User: How can a minibinder grip a surface where exposed hydrophobic side chains lie among acidic loops, with a lysine-rich helix at one edge? That is the site on this cystatin-like fold lipoprotein from Staphylococcus.

Target: MKKYYAFLLSLVLILGACGNKYDEEIDSVAKEVNKDISKNDEEFVRYNKDKANTYVYDDGNIIILNYKSMKDSDVDVYKLYKKNQTSGQYEYESGAAKKYMKNNEPDYKEENMK

Starting binder: SPEQERTVQKILKFAQKLARRTVRAAKKSGALYQKELNKLGQFLTAIDNEDLRLLRKAVRREVKDRDVKAVILNVINEVLA

Here is the predicted structure of the unmutated complex.
Amino acid sequence: MKKYYAFLLSLVLILGACGNKYDEEIDSVAKEVNKDISKNDEEFVRYNKDKANTYVYDDGNIIILNYKSMKDSDVDVYKLYKKNQTSGQYEYESGAAKKYMKNNEPDYKEENMK
Amino acid sequence: SPEQERTVQKILKFAQKLARRTVRAAKKSGALYQKELNKLGQFLTAIDNEDLRLLRKAVRREVKDRDVKAVILNVINEVLA
């Protein structure tokens, strides 16, 4: 009984501390999306994976971020980042995120947006 | 769909808010105009093309202010180009 609770608590802590296969890729996209905010305006919300929905496709080649990107808006946006195969850097691709999500299944998802 | 319609109306409401600010900024200075126009552009660039096309139809139908309408339509057309 006590051993069972200790096991469950340990499992929760391990899961909470463990990364996923795509942590580095998600971090790279997070840096890319957030660097533009520091240049543009305080009205834009920084992407935070703990408060957003994040979807990884095609073995990390496509990452879609879903969150409220402006402070006074209730509009959810979907931002698609595609890995440039030559540079290894992620590049924003406008206009196609929802369409991509309709036609593809994620390899990994983390849905933290309330 | 009803959900898509609701989404487009939320986008329309906020796009009009930003466009009204852009029009007001243009009366003050070119620098303020560019700053506000860039915010509207960044907002609309994050909207999927299907929603932008529906938004464009809604702007043409529902936005009465000539200057606000022109600002939003010009940005939508630039994003879709």
């Amino acid at each position: 009984m006590k051993k069972y609770y200790a096991f469950l608590l340990s499992l929760v802590l391990i899961l909470g501390a463990c990364g996923n296969k795509y942590d580095e890729e998600i971090d790279s996209v997070a840096k890319e999306v957030n660097k533009d905010i520091s240049k543009n305006d305080e009205e834009f919300v920084r992407y935070n994976k703990d408060k957003a929905n994040t979807y990884v496709y095609d073995d990390g080649n496509i990452i879609i971020l879903n969150y409220k990107s402006m402070k006074d808006s209730d509009v959810d946006v979907y931002k698609l980042y595609k890995k440039n195969q030559t540079s290894g850097q992620y590049e924003y691709e406008s206009g196609a995120a929802k369409k991509y999500m309709k036609n593809n299944e994620p390899d990994y998802k983390e849905e933290n947006m309330k | 769909s009803p959900e898509q319609e609701r989404t487009v109306q939320k986008i329309l409401k906020f796009a009009q808010k930003l466009a009204r600010r852009t029009v007001r900024a243009a009366k003050k200075s070119g620098a303020l105009y560019q700053k506000e126009l860039n915010k509207l552009g960044q907002f609309l660039t994050a909207i999927d093309n299907e929603d932008l096309r529906l938004l464009r139809k809604a702007v043409r139908r529902e936005v009465k202010d000539r200057d606000v309408k022109a600002v939003i339509l010009n940005v939508i057309n630039e994003v879709l180009a």

Model: It has to cover nonpolar surface while giving nearby polar groups partners or access to water. Every structure and outcome here is computed rather than measured, with each mutation's effect inferred from how a model rates the predicted interface. Each candidate is built on and compared with the reference, the best binder so far.

User: What does K39E+Q42N do?

Model: Predicted affinity falls sharply. In the starting binder's second helix, Lys39 forms salt bridges with target Asp41 and Glu43, while Gln42 hydrogen-bonds to target Asn40. The candidate has no reliable placement. Charge repulsion at 39 is a plausible cause, though shortening residue 42 may contribute.

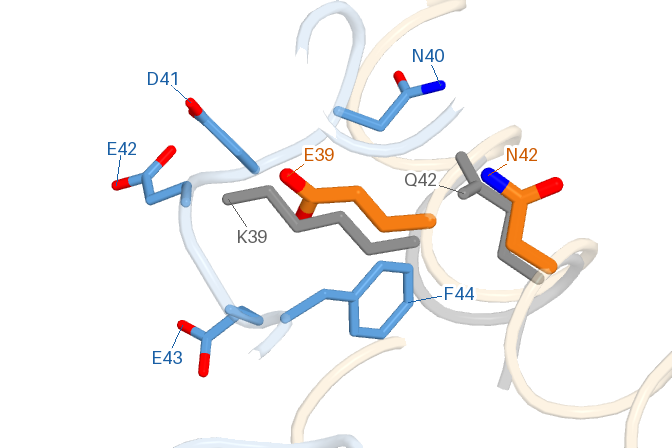
K39E+Q42N near target Asn40, Asp41 and Glu43, with old side chains gray, new ones orange and target residues blue. Throughout, dashed lines are the polar contacts of just the one model drawn; some don't hold up in repeat predictions, and the text doesn't count them.

User: And F14Q+T45S?

Model: This is a better predicted binder and becomes the reference. In the binder's first helix, Gln14 keeps phenylalanine's packing against target Met70 and Ser73 and adds a hydrogen bond to Asp72, which may suit this polar loop. Binder Ser45 preserves the backbone hydrogen bond to target Tyr92, and binder Phe43 gains contact with target Phe44 and Ser69. Neither mutation can be credited alone.

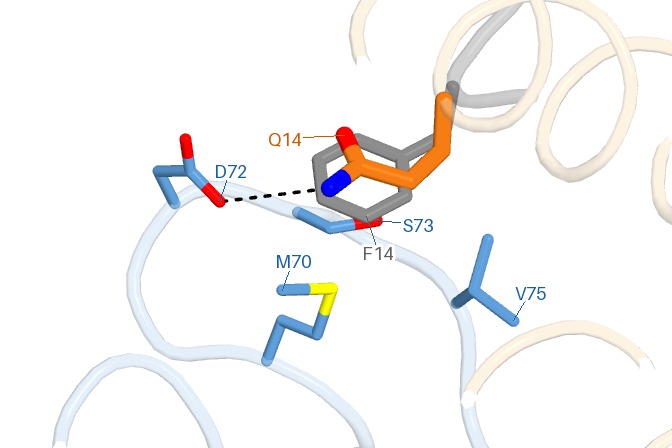
F14Q beside target Met70, Asp72 and Ser73.

User: How does R21K+D48Y fare?

Model: It is far less likely to bind, by the model, and its position is uncertain. In the reference, binder Arg21 pairs with target Glu43, and loop residue Asp48 hydrogen-bonds to the backbone of target Ala97 and Lys98. A small carboxylate suits the exposed amides at a helix's start, a role tyrosine probably cannot fill.

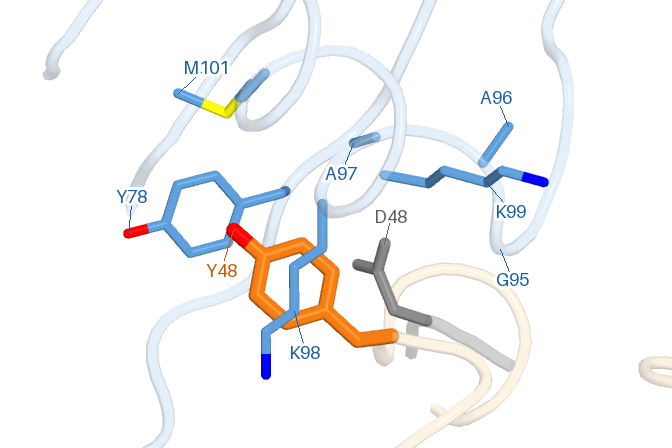
D48Y beside target Gly95, Ala97 and Lys98.

User: What about K10Y+L18R?

Model: The pair is predicted to impair binding severely, leaving no dependable complex. The reference's first helix rests Lys10 against target Asp74 and Leu18 against target Met70. Arginine would bring charge to a nonpolar contact, although the bulky tyrosine could also be responsible.

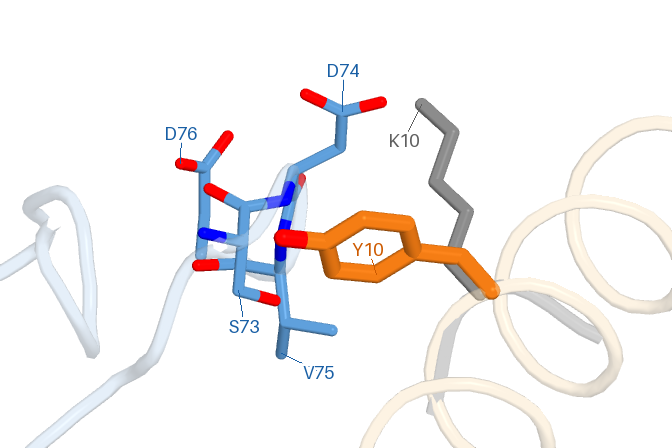
K10Y overlaid on the reference pose, near target Asp74 and Val75.

User: What happens with Q16R+Q42F?

Model: Predicted affinity rises, and both mutations carry forward. Binder position 16 makes no steady target contact either way. Binder Phe42 gives up glutamine's hydrogen bond but lies against target Asp36 and Ile37 as well as Asn40 and Phe44. That broader coverage is the likelier explanation, though it is not isolated.

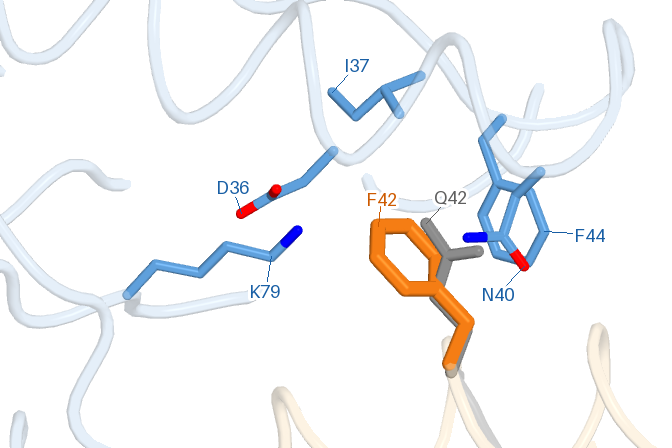
Q42F among target Asp36, Ile37, Asn40 and Phe44.

User: And K10A+K39V?

Model: This is expected to be a much weaker binder. Binder Ala10 only grazes target Asp74 and Val75, whereas lysine packs against the aspartate. Binder Val39 still meets target Asp41 and Phe44 but forfeits lysine's salt bridges. Both side chains shrink, apparently with little compensation.

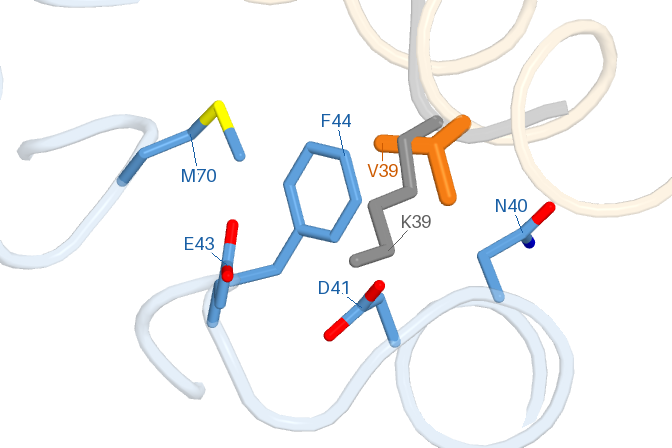
K39V near target Asp41, Glu43 and Phe44.

User: What comes of F42A+F43W?

Model: Predicted affinity drops steeply. Binder Ala42 loses target Asp36 and Ile37 and hardly reaches Asn40 and Phe44. Next door, Trp43 retains target Phe44, Met70 and Val75 but loses Ser69, and some first-helix packing disappears. Enlarging one ring does not seem to make up for removing its neighbour.

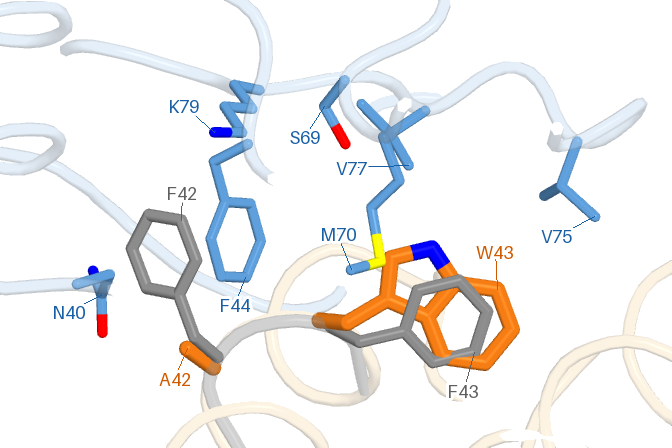
F42A+F43W with target Asn40, Phe44, Met70 and Val75.

User: How about K39I+R66P?

Model: It is predicted to improve binding and becomes the reference. Binder Ile39 keeps the packing against target Asp41 and Phe44 without lysine's salt bridges. Position 66, in the binder's fourth helix, has no steady target contact before or after. Isoleucine may suit the aromatic neighbour, but valine touches the same residues, so the contacts do not fully explain the gain.

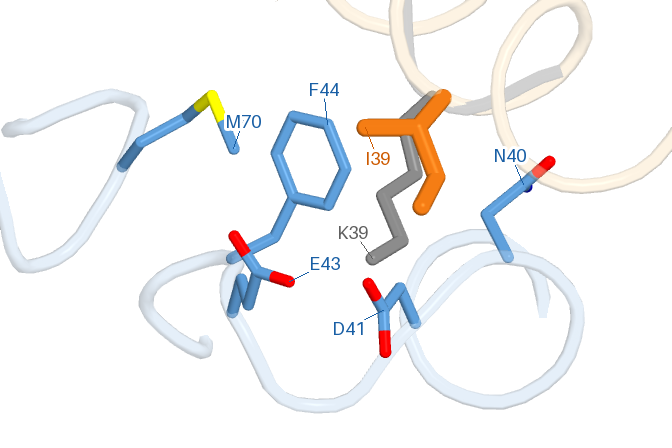
K39I near target Asp41, Glu43 and Phe44.

User: What does A46E+D51Q do?

Model: It gives a poorer predicted binder. Binder Glu46 keeps alanine's contacts with target strand residues Val77 and Lys79, adding a salt bridge to that lysine and a hydrogen bond to Ser69. However, binder Gln51 loses the salt bridge to target Lys98, and packing shifts at binder positions 39 and 42. The new bonds may not repay those changes.

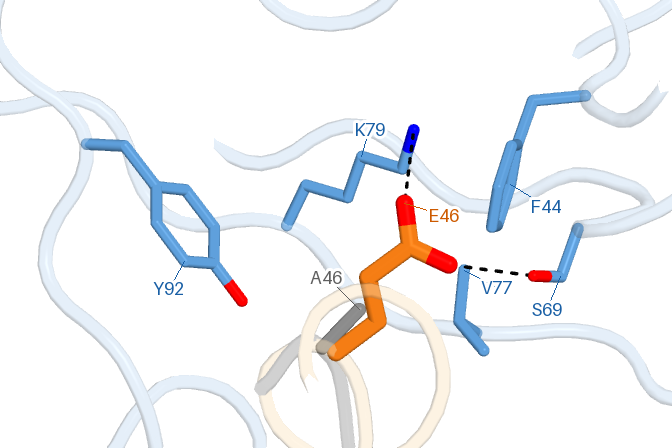
A46E beside target Ser69, Val77 and Lys79.

User: And Q14E+I39K?

Model: Predicted affinity falls. Binder Lys39 regains its salt bridges, but Glu14 hydrogen-bonds to target Ser73 instead of Asp72. Binder Lys17 loses its salt bridge to that aspartate, and Phe43 leaves target Met70. An added negative charge may unsettle the fit against this acidic loop.

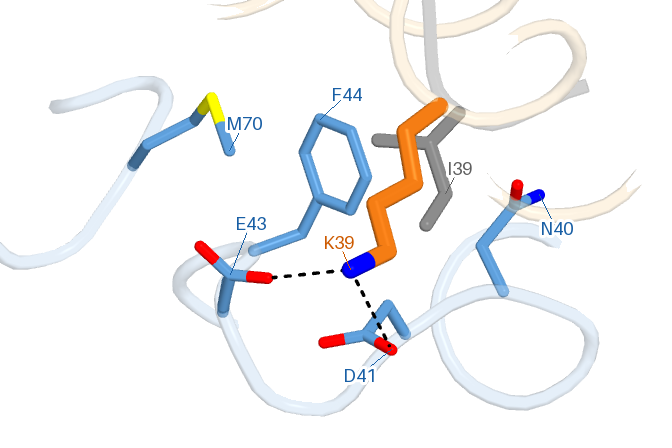
I39K with target Asp41, Glu43 and Phe44.

User: Where does I39N+F42N land?

Model: By the model, it is much less likely to bind. Both asparagines touch only target Phe44, giving up the reference's contacts with target Asp36, Ile37, Asn40 and Asp41. Short polar side chains probably cover this patch poorly.

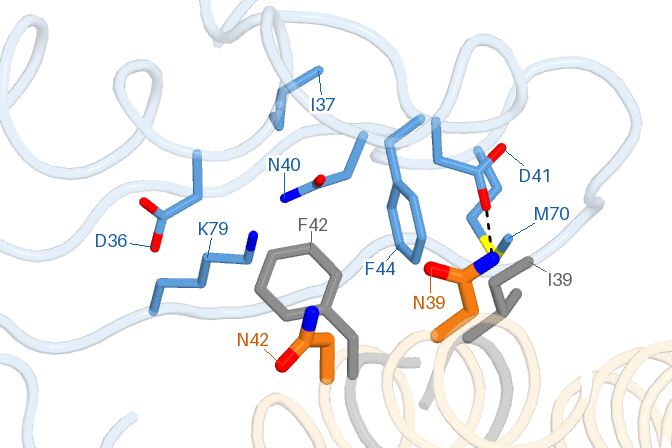
I39N+F42N near target Ile37, Asn40, Asp41 and Phe44.

User: What about K17H+D48M?

Model: A far weaker binder is expected, with no trustworthy arrangement on the target. Mostly neutral histidine is unlikely to keep binder Lys17's salt bridge to target Asp72. Methionine lacks the carboxylate with which binder Asp48 engages the target backbone. Either loss could matter.

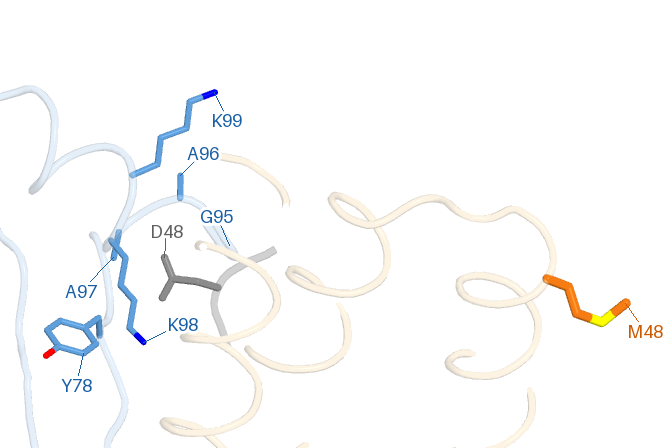
D48M overlaid on the reference pose, near target Ala97 and Lys98.

User: How does Q14A+I47L compare?

Model: It is a much poorer predicted binder, which the model cannot place with confidence. Alanine removes binder Gln14's hydrogen bond to target Asp72. Binder loop residue Ile47 only brushes target Val75, Val77 and Gly95, but different branching might reshape that loop.

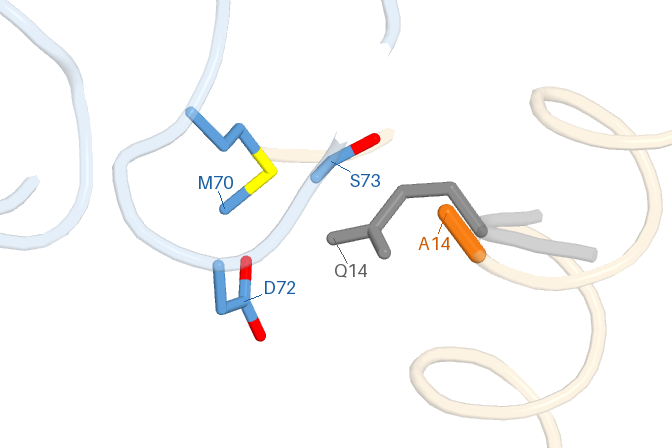
Q14A overlaid on the reference pose, beside target Met70, Asp72 and Ser73.

User: And F43D+N49Q?

Model: Predicted affinity plunges, and no clear binding mode emerges. Binder Phe43 normally nestles among target Phe44, Ser69, Met70 and Val75, where burying a carboxylate would probably be costly. Binder Asn49 bonds to target Gly95 backbone to backbone, which glutamine could in principle preserve.

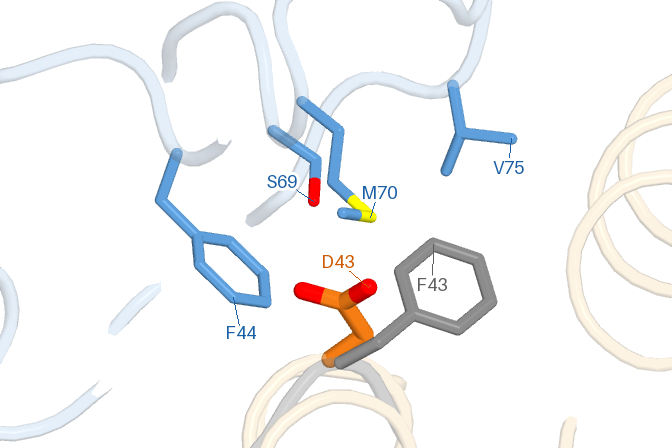
F43D overlaid on the reference pose, among target Phe44, Ser69, Met70 and Val75.

User: What follows from F43P+D48Y?

Model: These are predicted to impair binding greatly, and the docking is unresolved. Proline removes the ring at binder position 43 and may distort the second helix. Tyrosine again displaces the aspartate that bonds to the backbone of target Ala97 and Lys98.

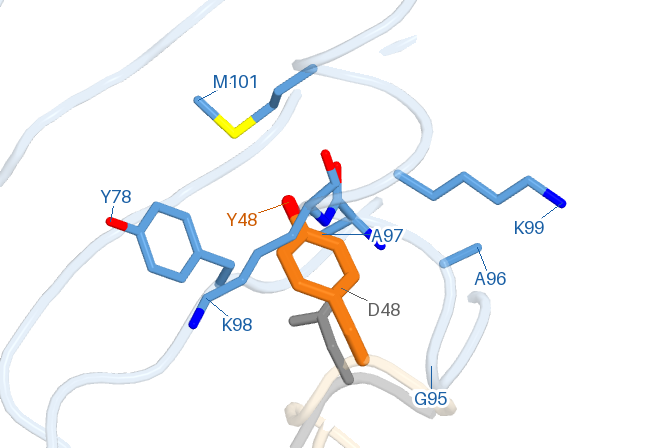
D48Y overlaid on the reference pose, near target Gly95, Ala97 and Lys98.

User: How about Q14R+I39K?

Model: This candidate is expected to be a far weaker binder. Binder Arg14 keeps target Met70 and bonds to the backbone of Asp72, but loses Ser73. Binder Lys39 restores its salt bridges, while Phe43 again parts from target Met70. Matching charges apparently cannot guarantee a good fit.

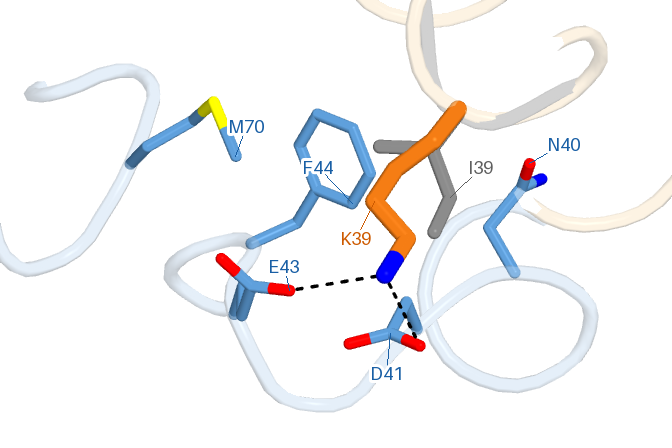
I39K beside target Asp41, Glu43, Phe44 and Met70.

User: What does Q9R+F42K do?

Model: The model rates it less likely to bind. Binder position 9 has no lasting target contact in either form. Binder Lys42 touches target Phe44 and pairs with Asp41, but abandons Asp36, Ile37 and Asn40, suggesting that the ring's coverage is worth more than this salt bridge.

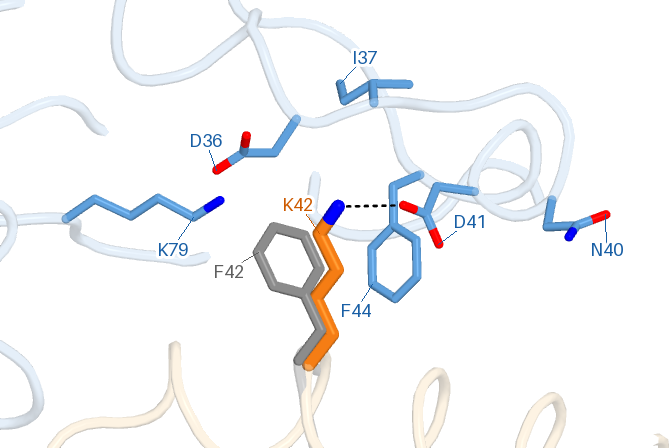
F42K among target Asp36, Ile37, Asp41 and Phe44.

User: And I39M+E50H?

Model: Predicted affinity falls a long way, with no credible complex to inspect. Histidine removes the charge that pairs Glu50, in the binder's third helix, with target Lys102. Flexible methionine may also fit target Asp41 and Phe44 less snugly than isoleucine does.

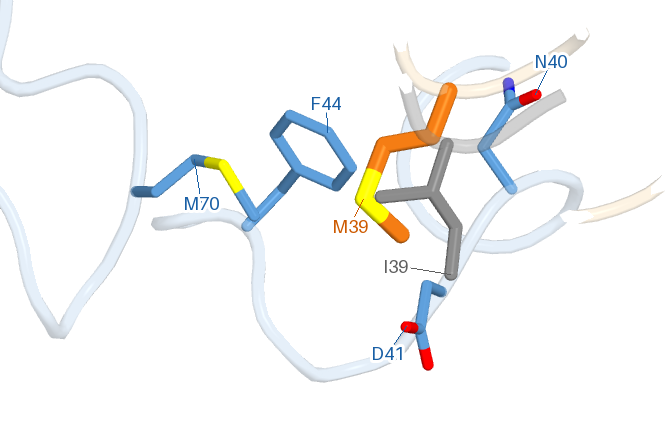
I39M overlaid on the reference pose, near target Asp41 and Phe44.

User: What happens with A46L+E50I?

Model: The result is a far poorer predicted binder. Binder Leu46 meets target Phe44 and Ser69 instead of Val77 and Lys79, while Ile50 trades the salt bridge to target Lys102 for contact with Gly95. Binder Asn49 gains hydrogen bonds to target Ser94, but binder Ser45 and Asp48 lose theirs. Extra bulk and lost charge may shift this whole segment.

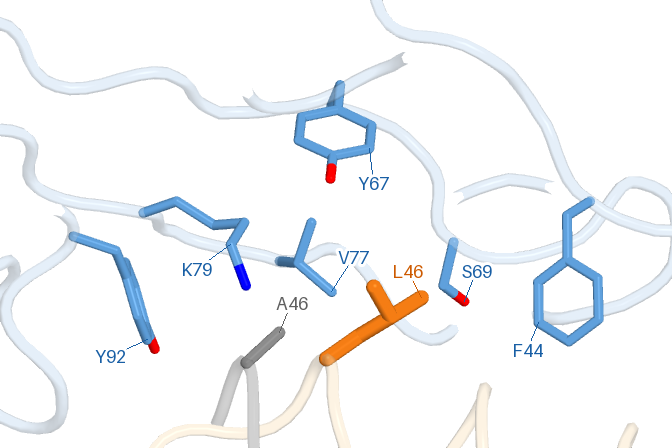
A46L with target Phe44, Ser69, Val77 and Lys79.

User: Which design is best overall?

Model: The one carrying F14Q+Q16R+K39I+Q42F+T45S+R66P. It is a far better predicted binder than the start, with a confidently modelled interface.

Final binder: SPEQERTVQKILKQARKLARRTVRAAKKSGALYQKELNILGFFLSAIDNEDLRLLRKAVRREVKDPDVKAVILNVINEVLA

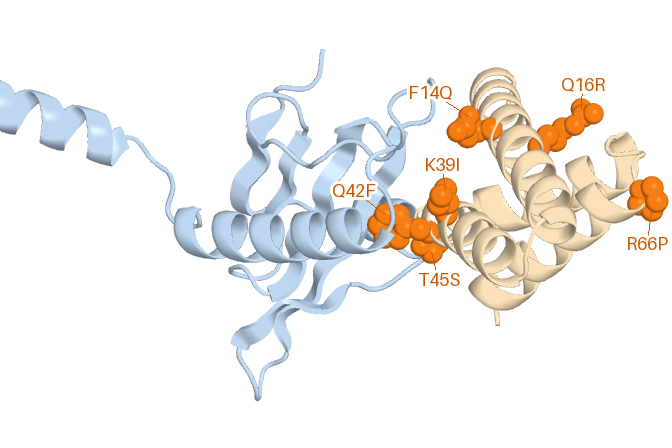
The final complex, with the target pale blue, the binder pale orange and side chains that differ from the start as orange spheres.

User: So what does this target want from a binder?

Model: The predictions favor a hydrophobic centre on the binder's second helix: Ile39, Phe42 and Phe43 around target Phe44, with the rings extending to target Ile37, Met70 and Val75. A small alanine suits binder position 46, against the target's strand.

Around that centre, they favor well-placed polar groups. Binder Gln14 and Lys17 engage target Asp72, and binder Arg21 meets target Glu43. At the basic edge, binder Asp48 bonds to the backbone where a target helix begins, while binder Glu50 and Asp51 pair with target Lys102 and Lys98.

They disfavor small or polar replacements for the two phenylalanines, larger residues at 46, charge at 14, and loss of the acids at 48, 50 and 51. Extra salt bridges do not appear to compensate for disturbed packing. Because the mutations come in pairs, each single-position preference remains an inference.